# Nanobody variants against peptidyl-tRNA hydrolase

The nanobody reviewed here covered a patch of peptidyl-tRNA hydrolase where a helix ends and runs through a short loop into a strand, flanked by another helical segment and nearby loops. All structures and effects on binding came from computation rather than measurement.

Target sequence: MAAVVEPLTMFIVVRKDLAKNLQWSTGSVMTQACHAATAILHITREDENTKEYLSDLDNMRKVVLETKNEGSLEKLATILTEHQVPYKKWIEQPENIPAALATAPLRSRSPEVLEAFKKCCSLYR

Starting nanobody: QLQLVESGGGLVQAGGSMRLSCAASRNISNALMGWHRQAPGKQRELVAKILKDKTDYADSVKGRFTISRDNTKNTVYLQMNSLKVEDTAVYYCAASNEYGSRVYWGQGTQVTVSS

Modelled complex:
């Protein structure tokens, strides 16, 4: 069974409890996503996927997801590491709080990685 | 910058064996090393990984494939036994640290299993 090649996509995961429990402003929360996305693009700037993604600046597809708390963010990060999926977990200073993560642009996610996103993240609809 | 070079691929009959090698340009003793494969029209999948002495395998290759590492040669191996036509793919070596934002890839080596 052949897999469909999807557009390159960054997956960005932000902790829902930053606003709810830590009372961070909307701007502060949104900034965490920006930090993670910017950092991973720079880190992976020599990778073919990132080069291709950035070659078409009008179509840099992103999906922003929520995760409940630090624990679920860390569970997702562990699985991404184990499956050698490049990502950046952003730790906000001075608070030293892991706040968000962003994958490098991905062409696909393996079934195990997809399941991890489903278990650790809430889809916004 | 870490460079990875795969070798050992080629044509083999079903039931046969083949050993892939991945030579690294720098010390990899603390790296998470993985073998991934991509068959035509399919997604790239992790088939084996090793971190220090801990190994893990995809279900489709358990009992048939063995990942190993020789740190003195900065080389990782994939021993593939009882090969099936379904194992036909380009095999890629990958390295990352265990916290890794950065993943380094080799160029890939073609493995073709004929019936």
């Amino acid at each position: 069974m052949a897999a469909v090649v999807e557009p390159l996509t960054m997956f960005i995961v932000v902790r829902k409890d930053l606003a709810k429990n830590l009372q961070w402003s909307t701007g502060s929360v949104m900034t965490q996503a920006c930090h993670a996305a910017t950092a991973i693009l720079h880190i992976t700037r020599e990778d073919e996927n990132t080069k291709e993604y950035l070659s078409d600046l009008d179509n840099m597809r992103k999906v922003v997801l929520e995760t409940k708390n630090e624990g679920s963010l860390e569970k997702l990060a562990t699985i991404l590491t184990e499956h050698q999926v490049p990502y950046k977990k952003w730790i906000e200073q001075p608070e030293n709080i892991p706040a968000a993560l962003a994958t490098a642009p991905l062409r696909s996610r393996s079934p195990e990685v997809l399941e991890a996103f489903k278990k650790c993240c809430s889809l916004y609809r | 910058q870490l460079q990875l070079v795969e070798s050992g691929g080629g044509l083999v009959q079903a039931g046969g064996s083949m050993r892939l090698s991945c030579a690294a340009s720098r010390n990899i003793s603390n790296a998470l090393m993985g073998w991934h494969r991509q068959a035509p029209g399919k997604q790239r999948e992790l088939v084996a990984k090793i971190l220090k002495d801990k190994t893990d395998y995809a279900d489709s290759v358990k009992g048939r494939f063995t990942i190993s590492r020789d740190n003195t040669k900065n080389t990782v191996y994939l021993q593939m036994n009882s090969l099936k036509v379904e194992d036909t793919a380009v095999y890629y070596c990958a390295a990352s640290n265990e916290y890794g934002s950065r993943v380094y890839w080799g160029q890939g080596t073609q493995v073709t299993v004929s019936s």

Numbering is sequential along each chain and follows no antibody scheme. On the target, T81, E82 and H83 ended the helix, Q84, V85 and P86 formed the loop, and Y87 lay in the strand. I43 belonged to the flanking helix.

At the start, binder residues H36 and S96 and the backbones of L32 and A94 hydrogen-bonded to target Q84, while L32 and V103 rested against it. Binder K49, S101 and R102 hydrogen-bonded to the target backbone at E82, Y87 and I43, respectively.

## 1. N30L and G100P

Pairing N30L in CDR1 with G100P in CDR3 left the ranking essentially unchanged. Position 30 had no lasting target contact as either residue. Proline added packing against target T81 and Y87 and a main-chain hydrogen bond with Y87, but binder K49 lost its bond to target E82, possibly offsetting the gain. The starting sequence remained the working design.

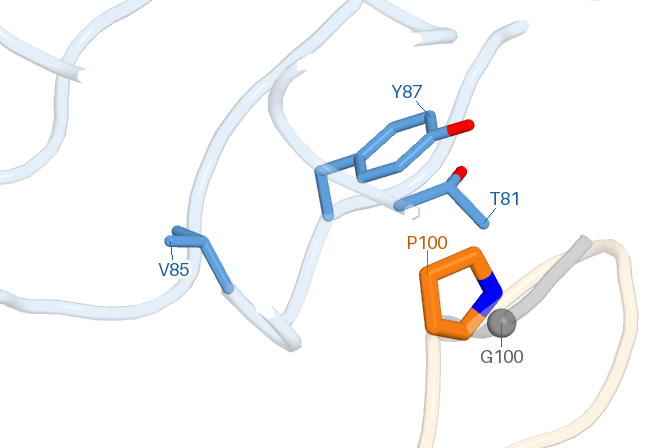
G100P, with the old residue in gray, the new one in orange, and target T81, V85 and Y87 in blue. Here and below, any dashes link polar atoms that lie close in one sampled model; only those that persist from model to model count as bonds in the text.

## 2. I28T and N97D

The candidate carrying I28T in CDR1 and N97D in CDR3 ranked higher and became the working design. N97 had grazed target T81, and neither new residue held a target contact. Elsewhere, binder G100 gained a main-chain hydrogen bond with target Y87. This suggested an indirect effect on CDR3, though neither mutation could be credited alone.

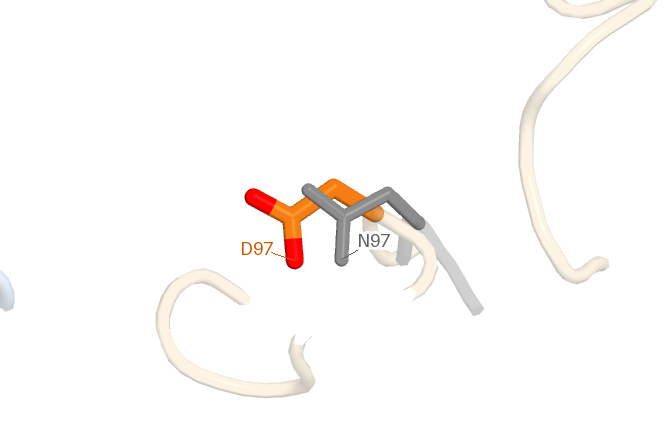
N97D, with no target residue near enough to draw.

## 3. E98Y and G100D

Together, the CDR3 mutations E98Y and G100D were predicted to bind much worse. E98 had made no stable contact, whereas G100 had bonded to the backbone of target Y87. The candidate could not be placed reliably, so disruption of that pairing was only a possible cause.

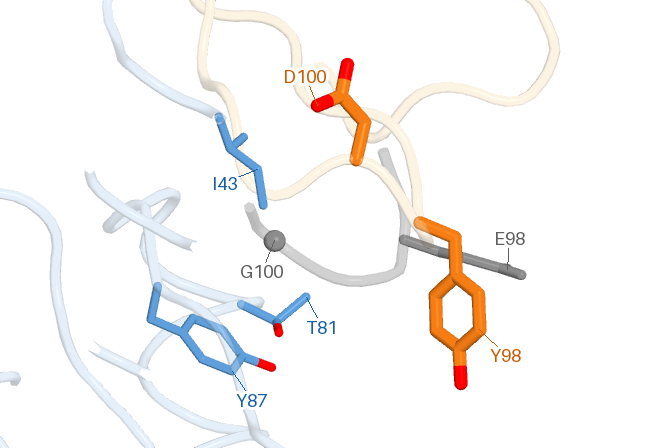
G100D and E98Y laid onto the earlier pose, with target I43, T81 and Y87.

## 4. A94Y and S96N

Combining A94Y and S96N in CDR3 was computed to be strongly unfavorable. Both original residues had hydrogen-bonded to target Q84, A94 through its backbone. No dependable binding mode emerged, perhaps because larger side chains crowded the space around that glutamine.

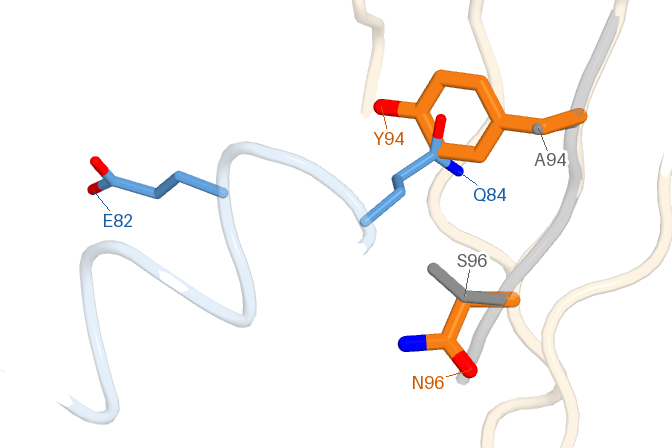
S96N and A94Y overlaid on the earlier pose, beside target E82 and Q84.

## 5. L32F

L32F in CDR1 ranked lower. Phenylalanine kept leucine's packing against target E82 and Q84 and its backbone bond to Q84, and also reached T81. The contacts did not explain the decline, although a rigid ring may have fitted the helix end less comfortably than leucine.

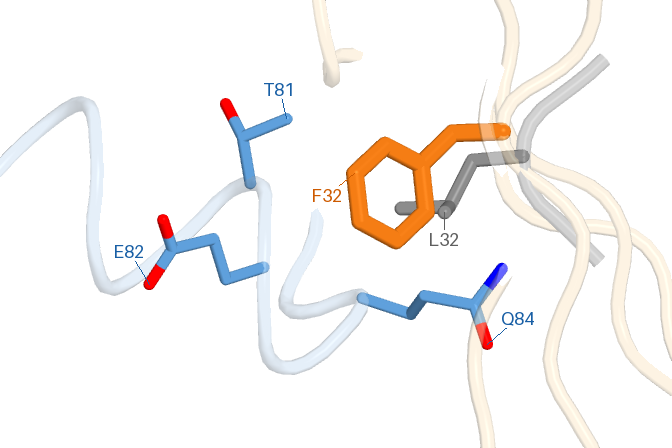
L32F beside target T81, E82 and Q84.

## 6. G100M

With G100M in CDR3, the nanobody was predicted to bind far worse. Methionine lay against target T81, but the main-chain bond with Y87 disappeared, as did the contact between binder framework residue L46 and target H83. Accommodating the long side chain may have shifted the binder.

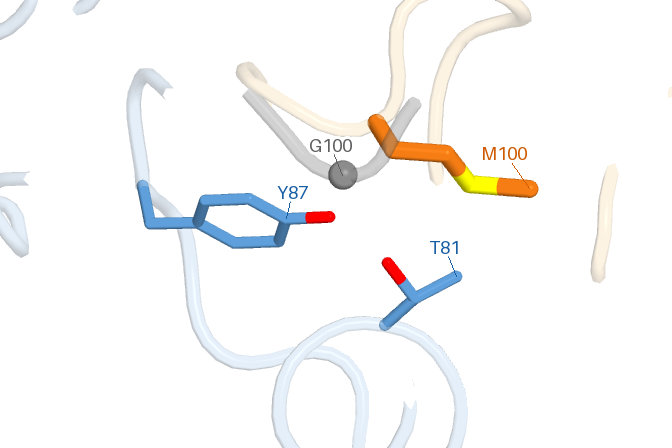
G100M with target T81 and Y87.

## 7. G100L

Leucine at the same position, G100L, ranked far lower. Glycine had paired with the backbone of target Y87, while this candidate's placement was uncertain. As with methionine, a projecting side chain probably hindered close approach to the strand, which proline's compact ring had allowed.

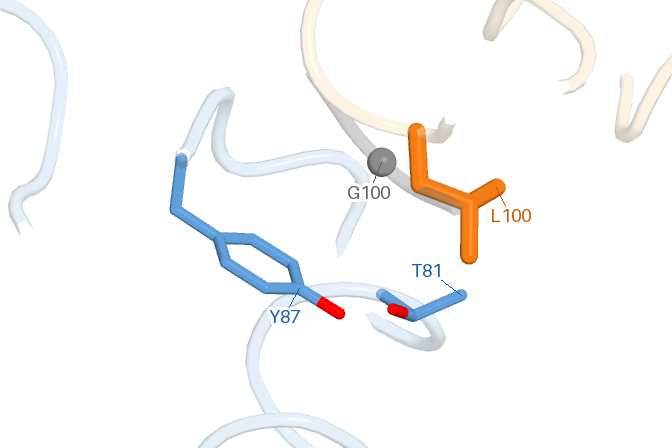
G100L near target T81 and Y87.

## 8. L32T and V103H

L32T in CDR1 with V103H in CDR3 was computed to be highly unfavorable. Leucine had covered target E82 and Q84, and valine Q84 and P86. Making both more polar plausibly weakened the packing around the target loop, but the modelled complex was too uncertain to confirm this.

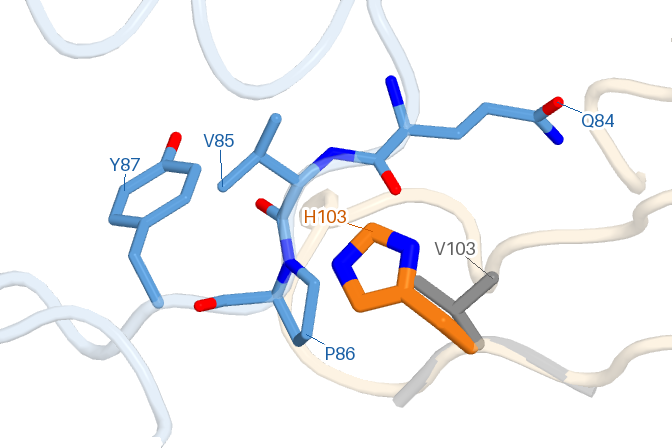
V103H laid onto the earlier pose, with target Q84, V85, P86 and Y87.

## 9. A94H and Y99G

A candidate with A94H and Y99G, both in CDR3, ranked much lower. The A94 backbone had bonded to target Q84, while Y99 had only brushed T81 and Y87. No reliable arrangement was found, and either added bulk at 94 or added flexibility at 99 could have contributed.

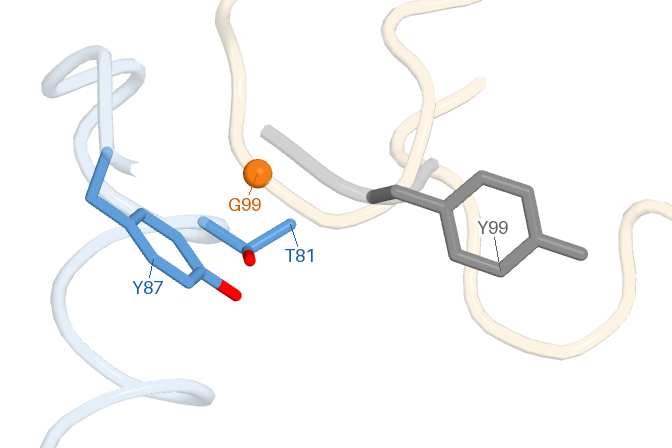
Y99G with target T81 and Y87.

## 10. A94T

On its own, A94T was predicted to bind much worse. Alanine's backbone had bonded to target Q84, and with threonine the binder had no well-defined placement. Since even this modest, branched enlargement was costly, the site appeared short of room, consistent with the tyrosine and histidine candidates.

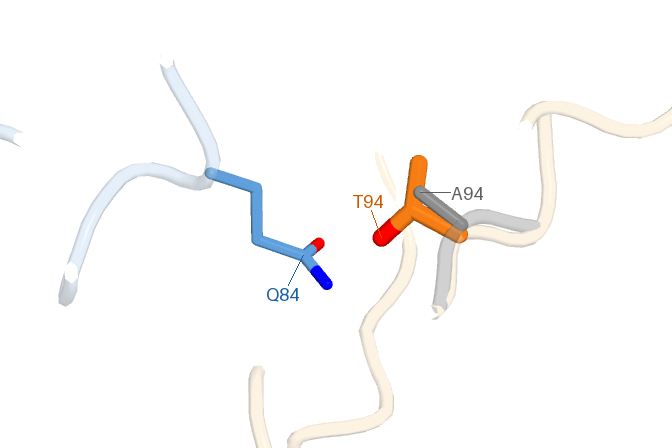
A94T superimposed on the earlier pose, next to target Q84.

## 11. S101F

The CDR3 mutation S101F was computed to be very unfavorable. Serine had sat against target I43 and hydrogen-bonded to the backbone of Y87. Phenylalanine is much larger and lacks a hydroxyl, so it probably fitted poorly between helix and strand, though its contacts could not be established.

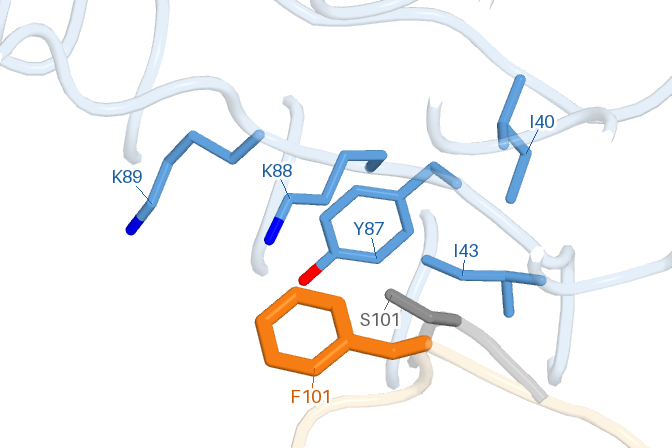
S101F among target I40, I43, Y87, K88 and K89.

## 12. G100I and R102H

Introducing G100I and R102H into CDR3 gave a candidate that ranked far lower. G100 had paired with target Y87, and R102 had leaned on I43. The new complex was poorly defined. Bulk at 100 was a plausible cause given the earlier single mutations, but histidine's share was unknown.

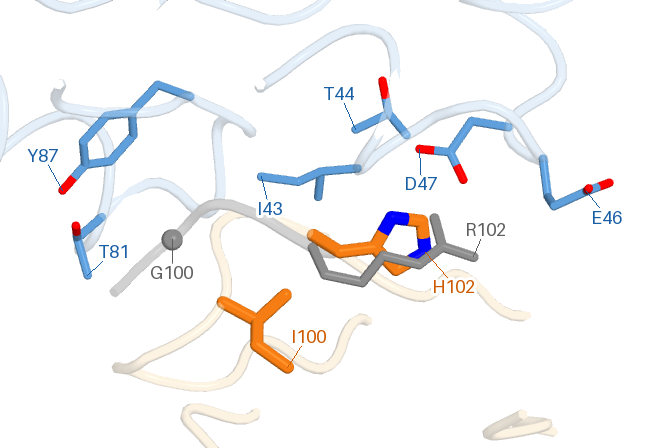
R102H and G100I with target residues including I43, D47, T81 and Y87.

## 13. G34H and K49H

G34H in CDR1 plus K49H in CDR2 was predicted to bind far worse. In the working design, G34 had lightly contacted target Q84, and K49 had only skimmed E82. The candidate had no trustworthy placement, possibly because a ring replacing glycine intruded on the space for Q84.

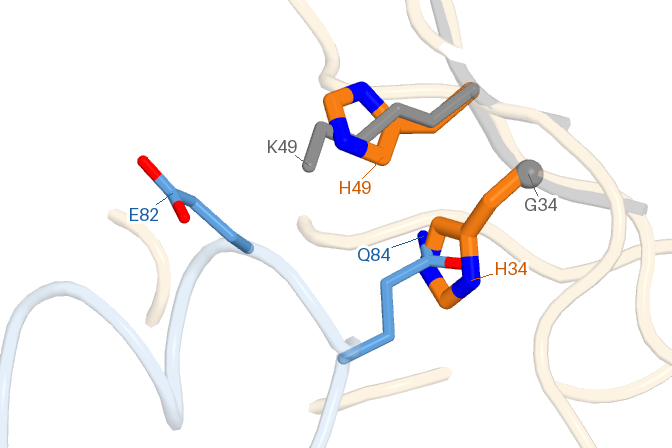
K49H and G34H overlaid on the earlier pose, with target E82 and Q84.

## 14. M33Y and R102Y

The tyrosine pair, M33Y in CDR1 and R102Y in CDR3, ranked much lower. Position 33 remained in marginal contact with target Q84, and position 102 still rested against I43. These similar contacts left the large drop unexplained.

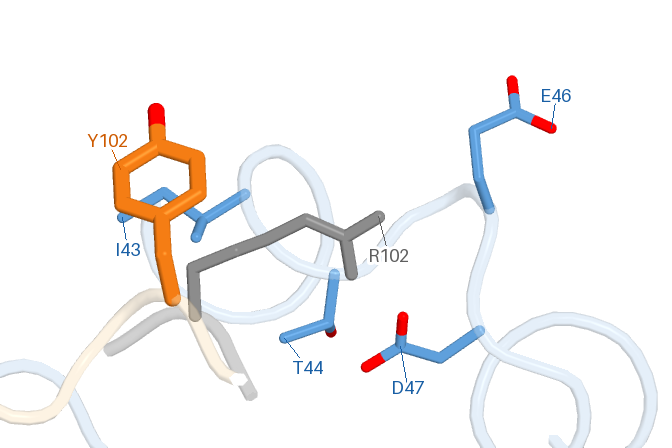
R102Y beside target I43, T44, E46 and D47.

## 15. L32I and G34S

Within CDR1, L32I with G34S was computed to be strongly unfavorable. L32 had contacted target E82 and Q84 and bonded to Q84 through its backbone, with G34 at that glutamine's edge. Branching nearer the main chain or adding a side chain at 34 may have disturbed this fit, but no credible complex was available to check.

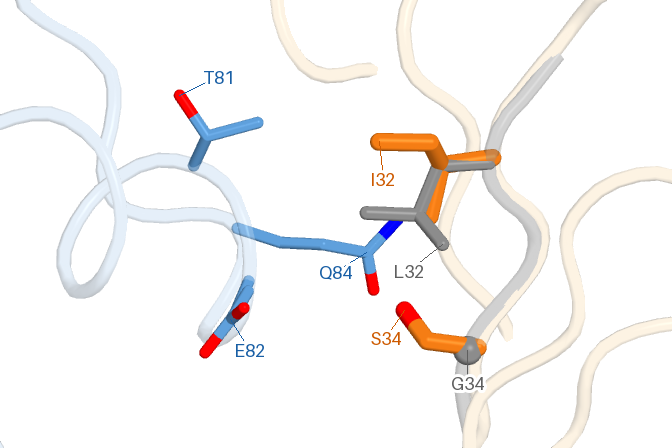
L32I and G34S laid onto the earlier pose, with target T81, E82 and Q84.

## 16. S96H

S96H in CDR3 was predicted to bind much worse. Serine had hydrogen-bonded to target Q84, whereas histidine left the binding mode unresolved. Histidine can also form hydrogen bonds, as can the asparagine tried earlier, so size and geometry seemed to matter beyond polarity.

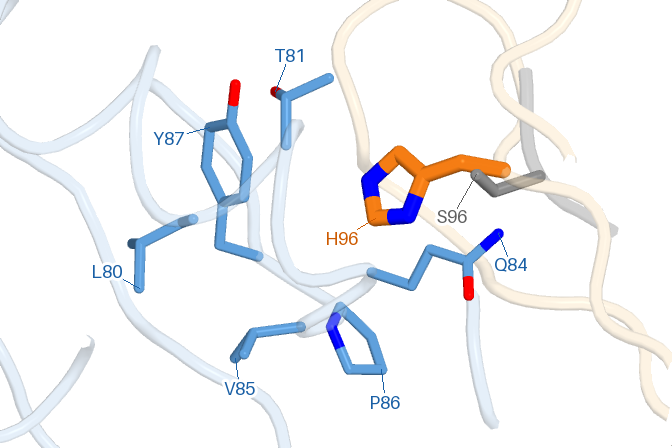
S96H with target residues including T81, Q84, V85 and Y87.

## 17. Y99D

Y99D in CDR3 was computed to be favorable and was carried into the working design. Tyrosine had brushed target T81 and Y87, while aspartate only grazed Y87, and binder S101 lost its bond to the Y87 backbone. The contacts did not account for the gain. A small, charged residue may simply have suited this peripheral position.

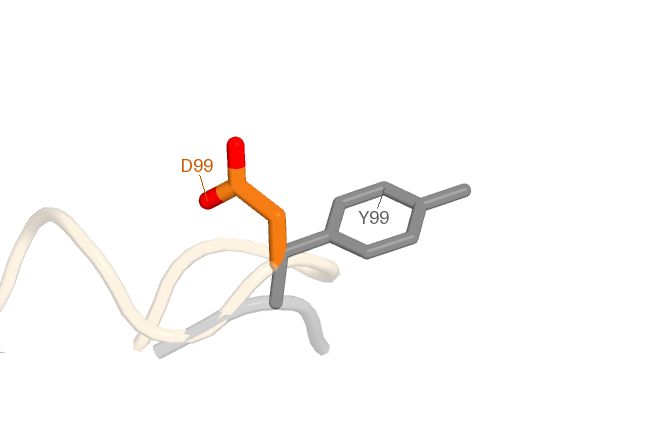
Y99D, with no target residue within drawing range.

## 18. A31L and D97N

Adding A31L in CDR1 and the reversion D97N in CDR3 gave a candidate that ranked higher and became the working design. Neither position held a target contact before or after, but binder framework residue Q43 gained a hydrogen bond to target S108. The benefit was presumably indirect and could not be assigned to either mutation.

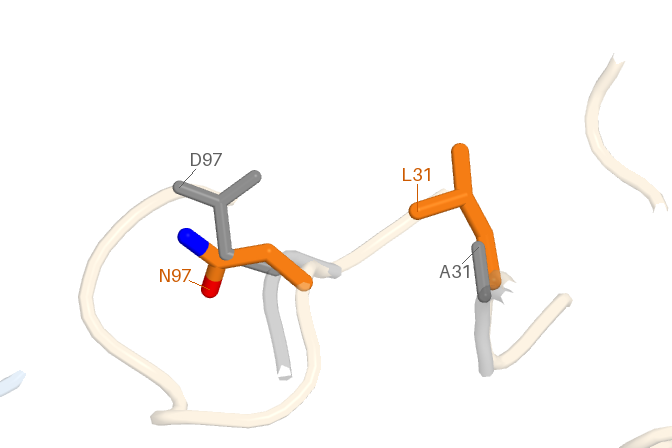
A31L and D97N, with no target residue close enough to show.

## The final design and what the target favors

Candidate 18 was the best overall and ranked far higher than the start, with a confidently modelled interface. Its net mutations were I28T, A31L and Y99D.

Final nanobody: QLQLVESGGGLVQAGGSMRLSCAASRNTSNLLMGWHRQAPGKQRELVAKILKDKTDYADSVKGRFTISRDNTKNTVYLQMNSLKVEDTAVYYCAASNEDGSRVYWGQGTQVTVSS

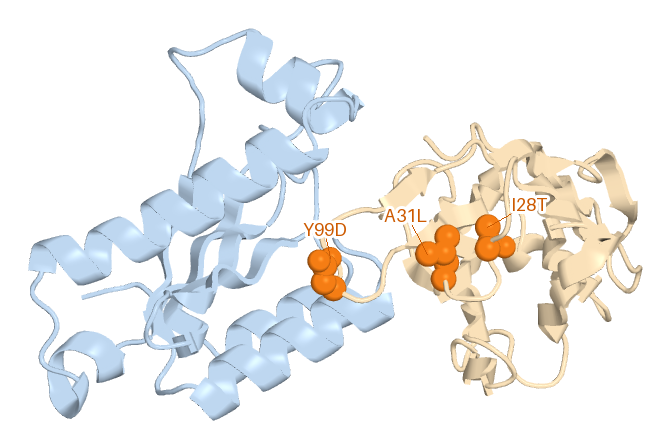
The final complex, with the target in pale blue, the binder in pale orange and side chains differing from the start as orange spheres.

The predictions favored a close fit around target Q84, with hydrogen bonds from binder H36, S96 and the backbones of L32 and A94. They favored small residues there, alanine at 94, serine at 96 and probably glycine at 34, bordered by aliphatic L32 and V103. Framework residues extended the interface, with nonpolar L46 against target H83 and polar Q43 bonded to S108.

Along the target strand, the preferred arrangement was backbone pairing between Y87 and binder G100, with proline apparently tolerated in one double mutant. A small serine at binder position 101 and arginine at 102 covered target I43, the arginine also bonding to its backbone.

The predictions argued against enlarging binder positions 94, 96 or 101, placing a long side chain at 100, or using phenylalanine at 32. They favored preserving this core and varying peripheral CDR positions, where the mutations that were kept made little or no direct contact with the target.